# A helical minibinder against PurS

Our target is PurS from the TACK group of archaea, a subunit of the purine biosynthesis enzyme phosphoribosylformylglycinamidine synthase.

Here is its sequence: MPRFVALVEVWLKEGLVDAEGKSVKEALNDMGYSVINVRVGKVYRIEIEAESKERAEYLIDEICRRLLANPVKDRYKFSVHEA

The site has two parts. Target loops present the hydrophobic L16, P71 and V72, bordered by K13, N70, K73 and, on a strand, R75. Beside them, a target helix carries Y58, E62, R65 and R66.

We start from this 94-residue minibinder: MSEEQREAIKEVLRTQAENSIEGLEEVSDELNEGNKELIEEPIENFKELLKFDKRLMSNLMEEGDLNEELEEAFEEYFETLKKIIKYLEEKLAQ

Structure prediction before any mutation:
Amino acid sequence: MPRFVALVEVWLKEGLVDAEGKSVKEALNDMGYSVINVRVGKVYRIEIEAESKERAEYLIDEICRRLLANPVKDRYKFSVHEA
Amino acid sequence: MSEEQREAIKEVLRTQAENSIEGLEEVSDELNEGNKELIEEPIENFKELLKFDKRLMSNLMEEGDLNEELEEAFEEYFETLKKIIKYLEEKLAQ
Repeated sequence: MPRFVALVEVWLKEGLVDAEGKSVKEALNDMGYSVINVRVGKVYRIEIEAESKERAEYLIDEICRRLLANPVKDRYKFSVHEA
Repeated sequence: MSEEQREAIKEVLRTQAENSIEGLEEVSDELNEGNKELIEEPIENFKELLKFDKRLMSNLMEEGDLNEELEEAFEEYFETLKKIIKYLEEKLAQ
């Protein structure tokens, strides 16, 4: 069965407060860096077997909706390519 | 289906419910401010999760893989999502 690699990015939705990003920004400003904004995200690298790229994309989207991204606060995007 | 596979599904359902509640708590101020996008989009997301997981439960039943304990886990999960949807719909109507 063909193998695929997905790179998934999960971020807080635009407009929500990113407390971790804000803390990092404040620390960088305290060190003297002129940092305007920091946002924190997660990246998942997932290896998956599927019959086609289209099927792999469907499965990855399902995984994102079920587990990786919070349905209230998160957005996600991903890319899939043959391994 | 093995008993380990059934336990894994129950854990996924439990984790999803917990994450959904945590997400609502984290945006409670924004919800109270009446930001319609932060209310409407999650409603749609939760409705899609319900449709998806009801189909999963139905498929497990048809294949003889749904025992009473797993069925109860699905039903508790569904009730949690329905309560969340109702809560958000009430917020939208305010």

It meets the site with its first two helices. We compare each mutant with the baseline, the best design so far. Every structure and binding outcome here is a prediction, with no experiment behind it.

## L38M and P42I

The predicted effect of L38M with P42I on binding is positive. Both sit in binder helix 2. Methionine only grazes target K13 and L16, whereas leucine rested against L16, and isoleucine keeps proline's contact with target V72. Elsewhere, binder V12 and F52 pick up target R66 and Y58, respectively. Removing a proline may steady the helix, though we cannot separate the replacements. Both enter the baseline.

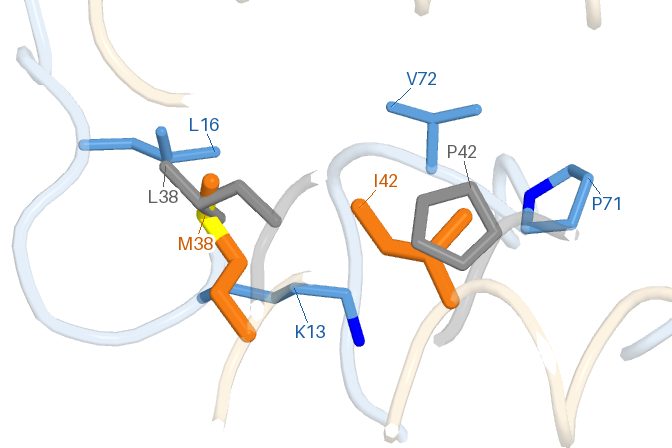
P42I and L38M beside target K13, L16, P71 and V72, with old side chains gray, new ones orange and target residues blue. The close-ups each come from a single predicted structure, whose polar contacts are dashed; the description keeps to bonds found in a majority of the models.

## F46P and D53S

Scoring F46P with D53S suggests much poorer binding. In baseline helix 2, F46 covers target P71 and V72, and D53 forms a salt bridge with target R66. The mutant cannot be placed reliably. Plausibly, proline disrupts the helix and removes a hydrophobic ring, while serine gives up the charge pair. We keep neither.

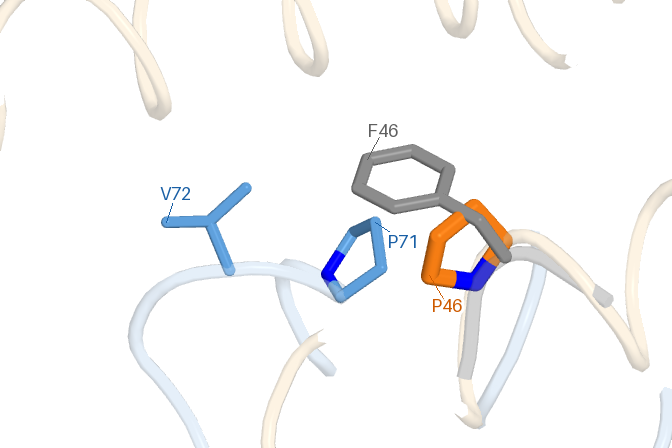
F46P overlaid on the baseline pose, with target P71 and V72.

## S20D and V27E

If the binder takes on S20D and V27E, we expect impaired engagement. In helix 1, S20 skims target P71 and V72, while V27 lies against target L16 and V72. The new pose is uncertain, but carboxylates would be costly to bury against such nonpolar residues. The baseline stands.

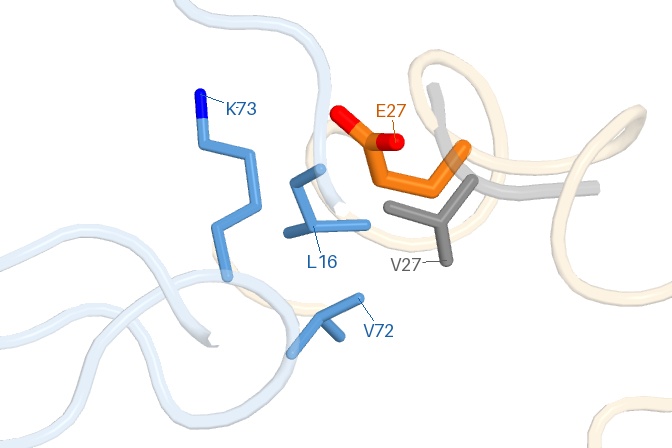
V27E with target L16, V72 and K73.

## L13V and L24I

Under L13V and L24I, the interaction is predicted to be disfavoured. In helix 1, L13 brushes target R66 and L24 rests on target V72. Both replacements branch close to the backbone, which helices tolerate less well, but without a dependable pose, the contacts cannot explain the result. Both leucines stay.

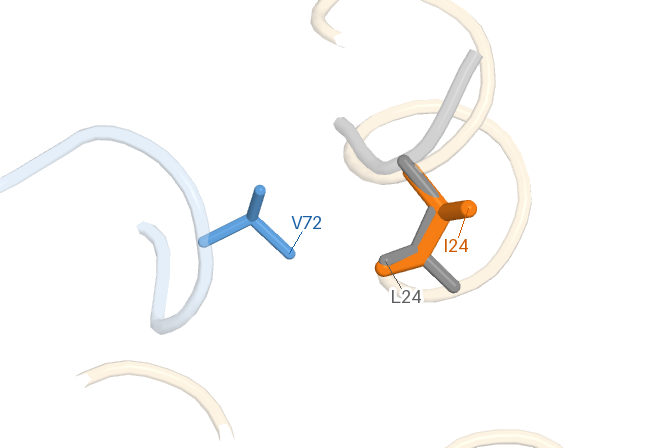
L24I with target V72.

## R55W and L56Y

Now, when it comes to R55W with L56Y, modelled binding gets worse. In helix 2, tryptophan loses arginine's light touch on target Y58, while tyrosine sits more closely on target R66 than leucine did. Meanwhile, binder V12 leaves target R66, and binder F52 leaves target Y58 and R65. Perhaps the added bulk unsettles its neighbours. We drop the pair.

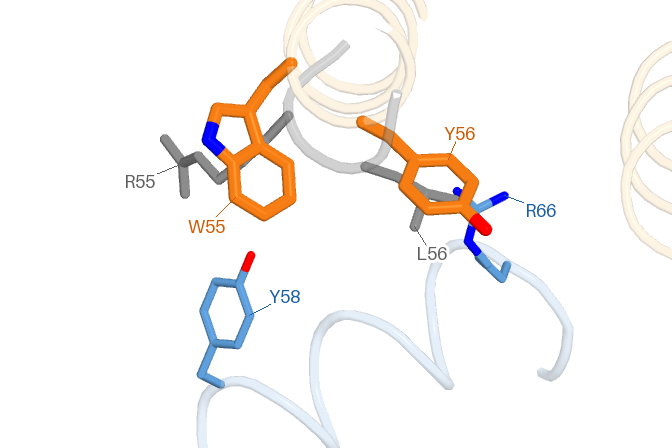
R55W and L56Y with target Y58 and R66.

## M38L and L56Y

If M38L and L56Y are made, the binder is predicted to bind far better. In helix 2, the restored leucine settles against target K13 and L16, which methionine only grazed. Tyrosine lightly touches target Y58 and E62 as well as R66. Binder N45 also moves its hydrogen bond from the target's P71 backbone to K13.

Notice that L56Y appeared in the previous mutant too, so its partner seems to matter. Leucine's closer fit may help, though neither replacement is tested alone. This becomes the baseline.

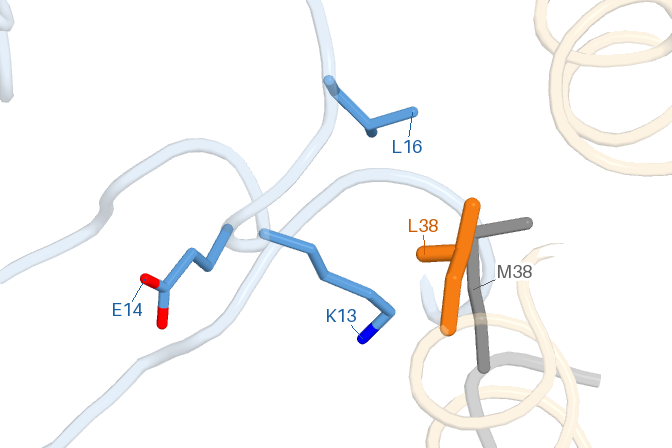
M38L with target K13, E14 and L16.

## G23Y and E26K

The computed effect of G23Y with E26K is strongly negative. In helix 1, G23 lies just within reach of target N70 and V72, and E26 forms a salt bridge with target K73. No trustworthy pose emerges. Tyrosine may crowd the loop, and lysine would face a like charge. Neither is retained.

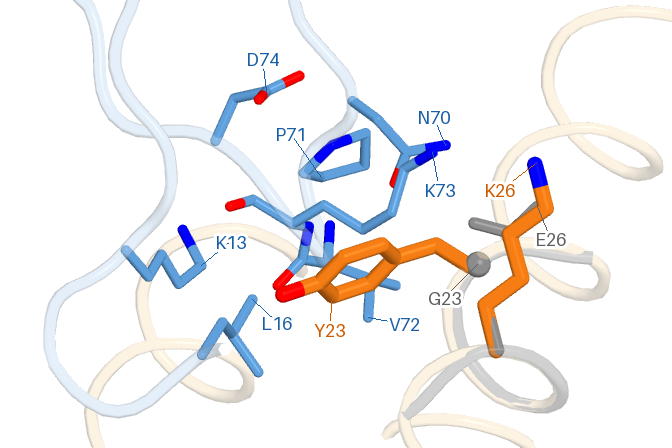
G23Y and E26K overlaid on the baseline pose, with target residues including N70, V72 and K73.

## E26V and E41N

Scoring E26V with E41N points to much weaker binding. Valine in helix 1 loses the salt bridge to target K73. Asparagine in helix 2 trades a bridge to target R75 for a hydrogen bond to target K13. Binder Q16 also loses its hydrogen bonds to target R65 and R66. These basic loop and strand residues seem to prefer acidic partners, and both glutamates stay.

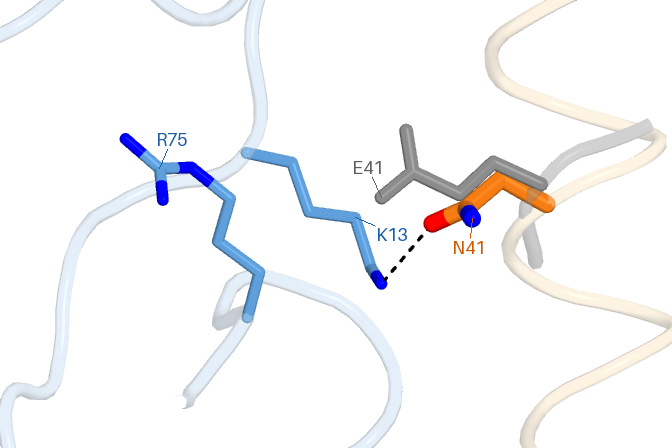
E41N with target K13 and R75.

## E41W and I42Y

If the binder takes on E41W and I42Y, its engagement is expected to be severely impaired. In baseline helix 2, E41 pairs with target R75 and I42 fits against target K13 and V72. The mutant's placement is unresolved, but adjacent large rings may overfill this space, and a negative charge is gone. We keep the baseline.

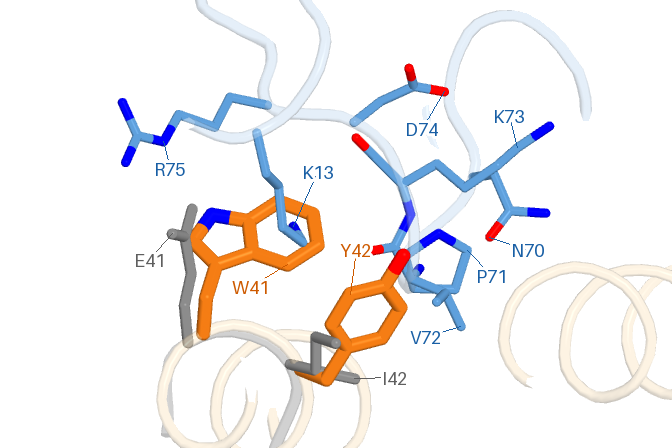
E41W and I42Y overlaid on the baseline pose, with target residues including K13, V72 and R75.

## Q16M and N45S

Under Q16M and N45S, the modelled interaction is favoured. In helix 1, glutamine's hydrogen bonds to target R66 and the R65 backbone give way to methionine lying against R66, while binder V12 eases off that arginine. In helix 2, the smaller serine keeps asparagine's hydrogen bond to target K13 and its contact with P71. Arginine's hydrocarbon stem may suit methionine, though either replacement could supply the gain. Both join the baseline.

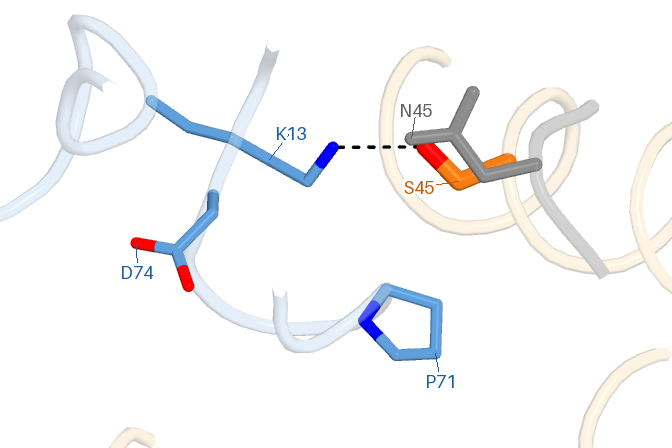
N45S with target K13, P71 and D74.

## G23W and F52N

Now, with G23W and F52N, predicted binding gets far worse. Tryptophan in helix 1 spreads over target N70, P71 and V72, where glycine offered little. In helix 2, however, F52 spanned target Y58, E62 and R65, and asparagine keeps only R65. Binder M16 also loses target R66, and binder N19 loses its hydrogen bond to target N70. The new contacts apparently cannot compensate, and we discard the pair.

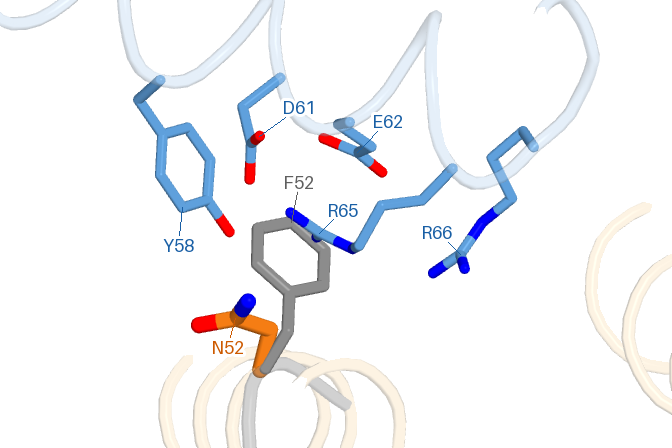
F52N with target Y58, D61, E62, R65 and R66.

## N19E and F52L

If N19E and F52L are made, we expect much worse binding. In helix 1, the backbone hydrogen bond between binder N19 and target N70 fades to a glancing contact. Leucine in helix 2 retains target E62 and R65 but misses Y58. This mutant and the previous one both lose the N70 bond and the Y58 contact, so either could matter. The baseline holds.

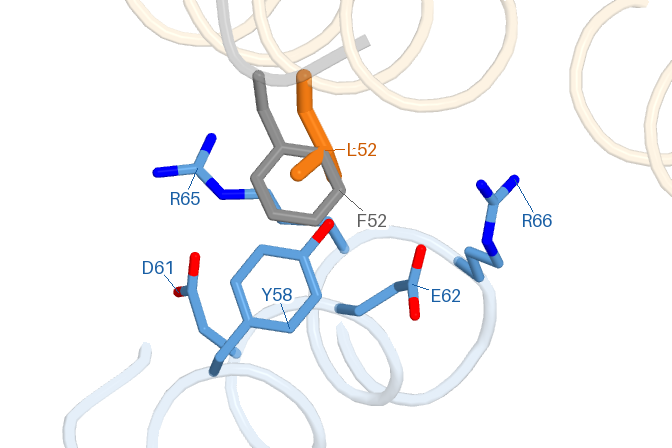
F52L with target Y58, D61, E62, R65 and R66.

## N19F and F46D

The predicted effect of N19F with F46D is sharply negative. Binder N19 was bonded to target N70, and binder F46 covered target P71 and V72. Lacking a reliable pose, we can only infer a double mismatch: a bulky ring at a polar contact, and a charge on a hydrophobic patch. Neither goes forward.

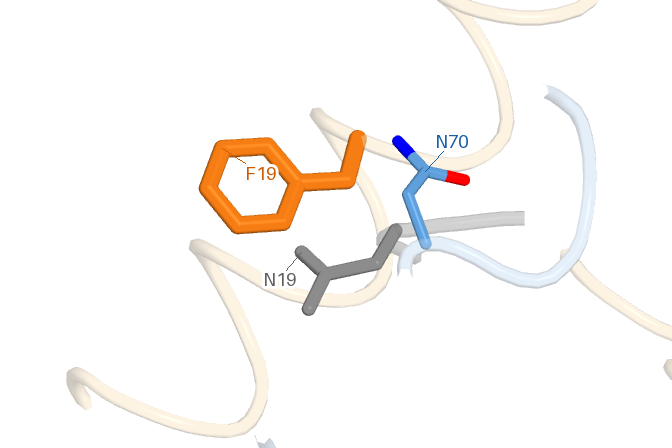
N19F with target N70.

## V27W and I42Q

Scoring V27W with I42Q predicts poorer binding. Tryptophan in helix 1 keeps target L16 but exchanges V72 for K73, and binder E26 loses its salt bridge to that lysine. Glutamine in helix 2 still meets target K13 and V72, adding a hydrogen bond to the V72 backbone. That bond may not repay the lost charge pair and hydrophobic cover. The baseline remains.

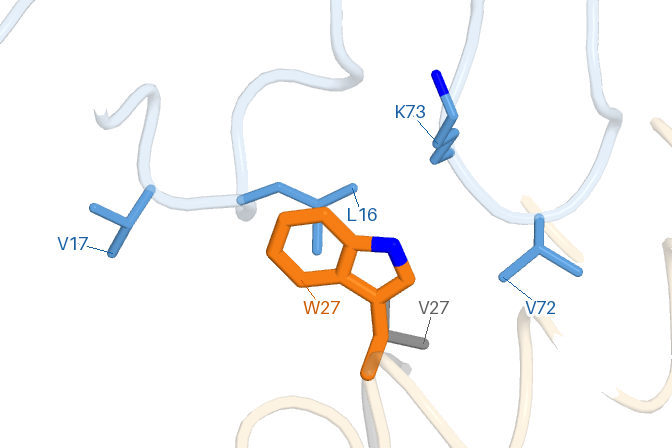
V27W with target L16, V17, V72 and K73.

## E26K and Y77E

If the binder takes on E26K and Y77E, its computed engagement is greatly impaired. Lysine forfeits the salt bridge to target K73, and glutamate in helix 3 loses tyrosine's faint contact with target R66. Binder L49 also slips off target R65. Every mutant replacing binder E26 has fared much worse, which suggests its charge matters, although each carried another replacement. We keep neither change.

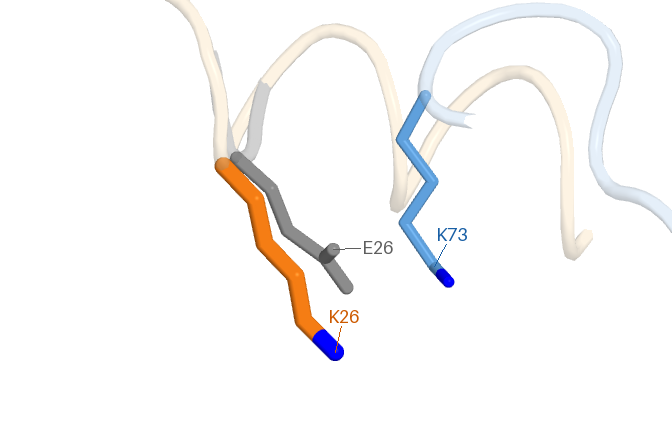
E26K with target K73.

## V12I and L49Y

Under V12I and L49Y, the interaction is predicted to be essentially unaffected. Isoleucine in helix 1 leans more firmly on target R66 than valine did. Tyrosine in helix 2 keeps target R65 and adds P71, while binder E48 gains a backbone hydrogen bond with target R65. The contacts do not explain why no gain follows, and the baseline is unchanged.

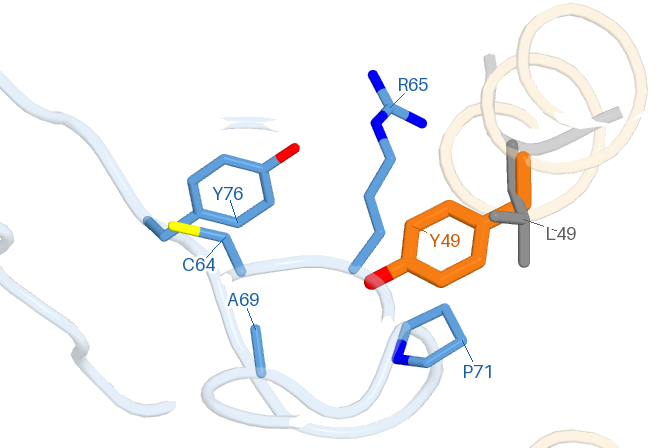
L49Y with target C64, R65, A69, P71 and Y76.

## Q16M, P42I, N45S and L56Y together

The best design carries these four replacements. It is predicted to bind far better than our starting design, with a confidently modelled interface.

Here is its sequence: MSEEQREAIKEVLRTMAENSIEGLEEVSDELNEGNKELIEEIIESFKELLKFDKRYMSNLMEEGDLNEELEEAFEEYFETLKKIIKYLEEKLAQ

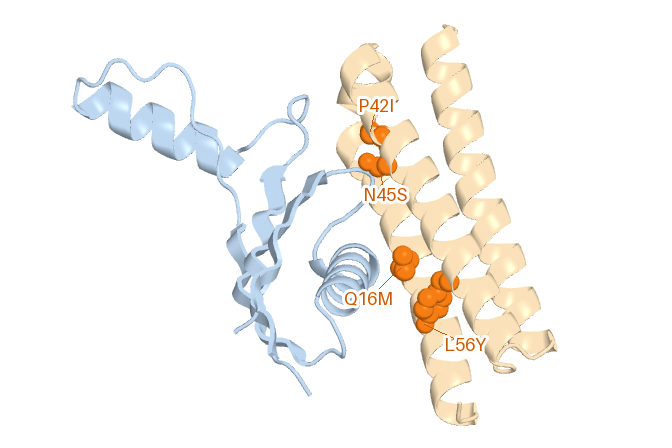
The final complex, with the target pale blue, the binder pale orange and the side chains changed from the start as orange spheres.

So what does PurS want from a binder? Replacements came in pairs, so our reading of each position is an inference. The predictions favour hydrophobic binder residues L24, V27, L38, I42 and F46 over the target's L16, P71 and V72 patch. Around that patch they favour acids: binder E26 facing target K73, binder E41 facing target K13 or R75, and binder D53 facing target R66.

Against the target helix, they favour the binder's aromatic F52 and flexible M16, with Y56 nearby. Along the loops, the binder's small polar N19 and S45 supply hydrogen bonds to target N70 and K13, respectively.

They argue against proline within helix 2, charges on the hydrophobic patch, loss of the surrounding acids, and large rings at binder positions 19, 23, 27, 41, 42 and 55. Overall, the predictions favour a snug hydrophobic centre with a rim that complements the target's positive charge.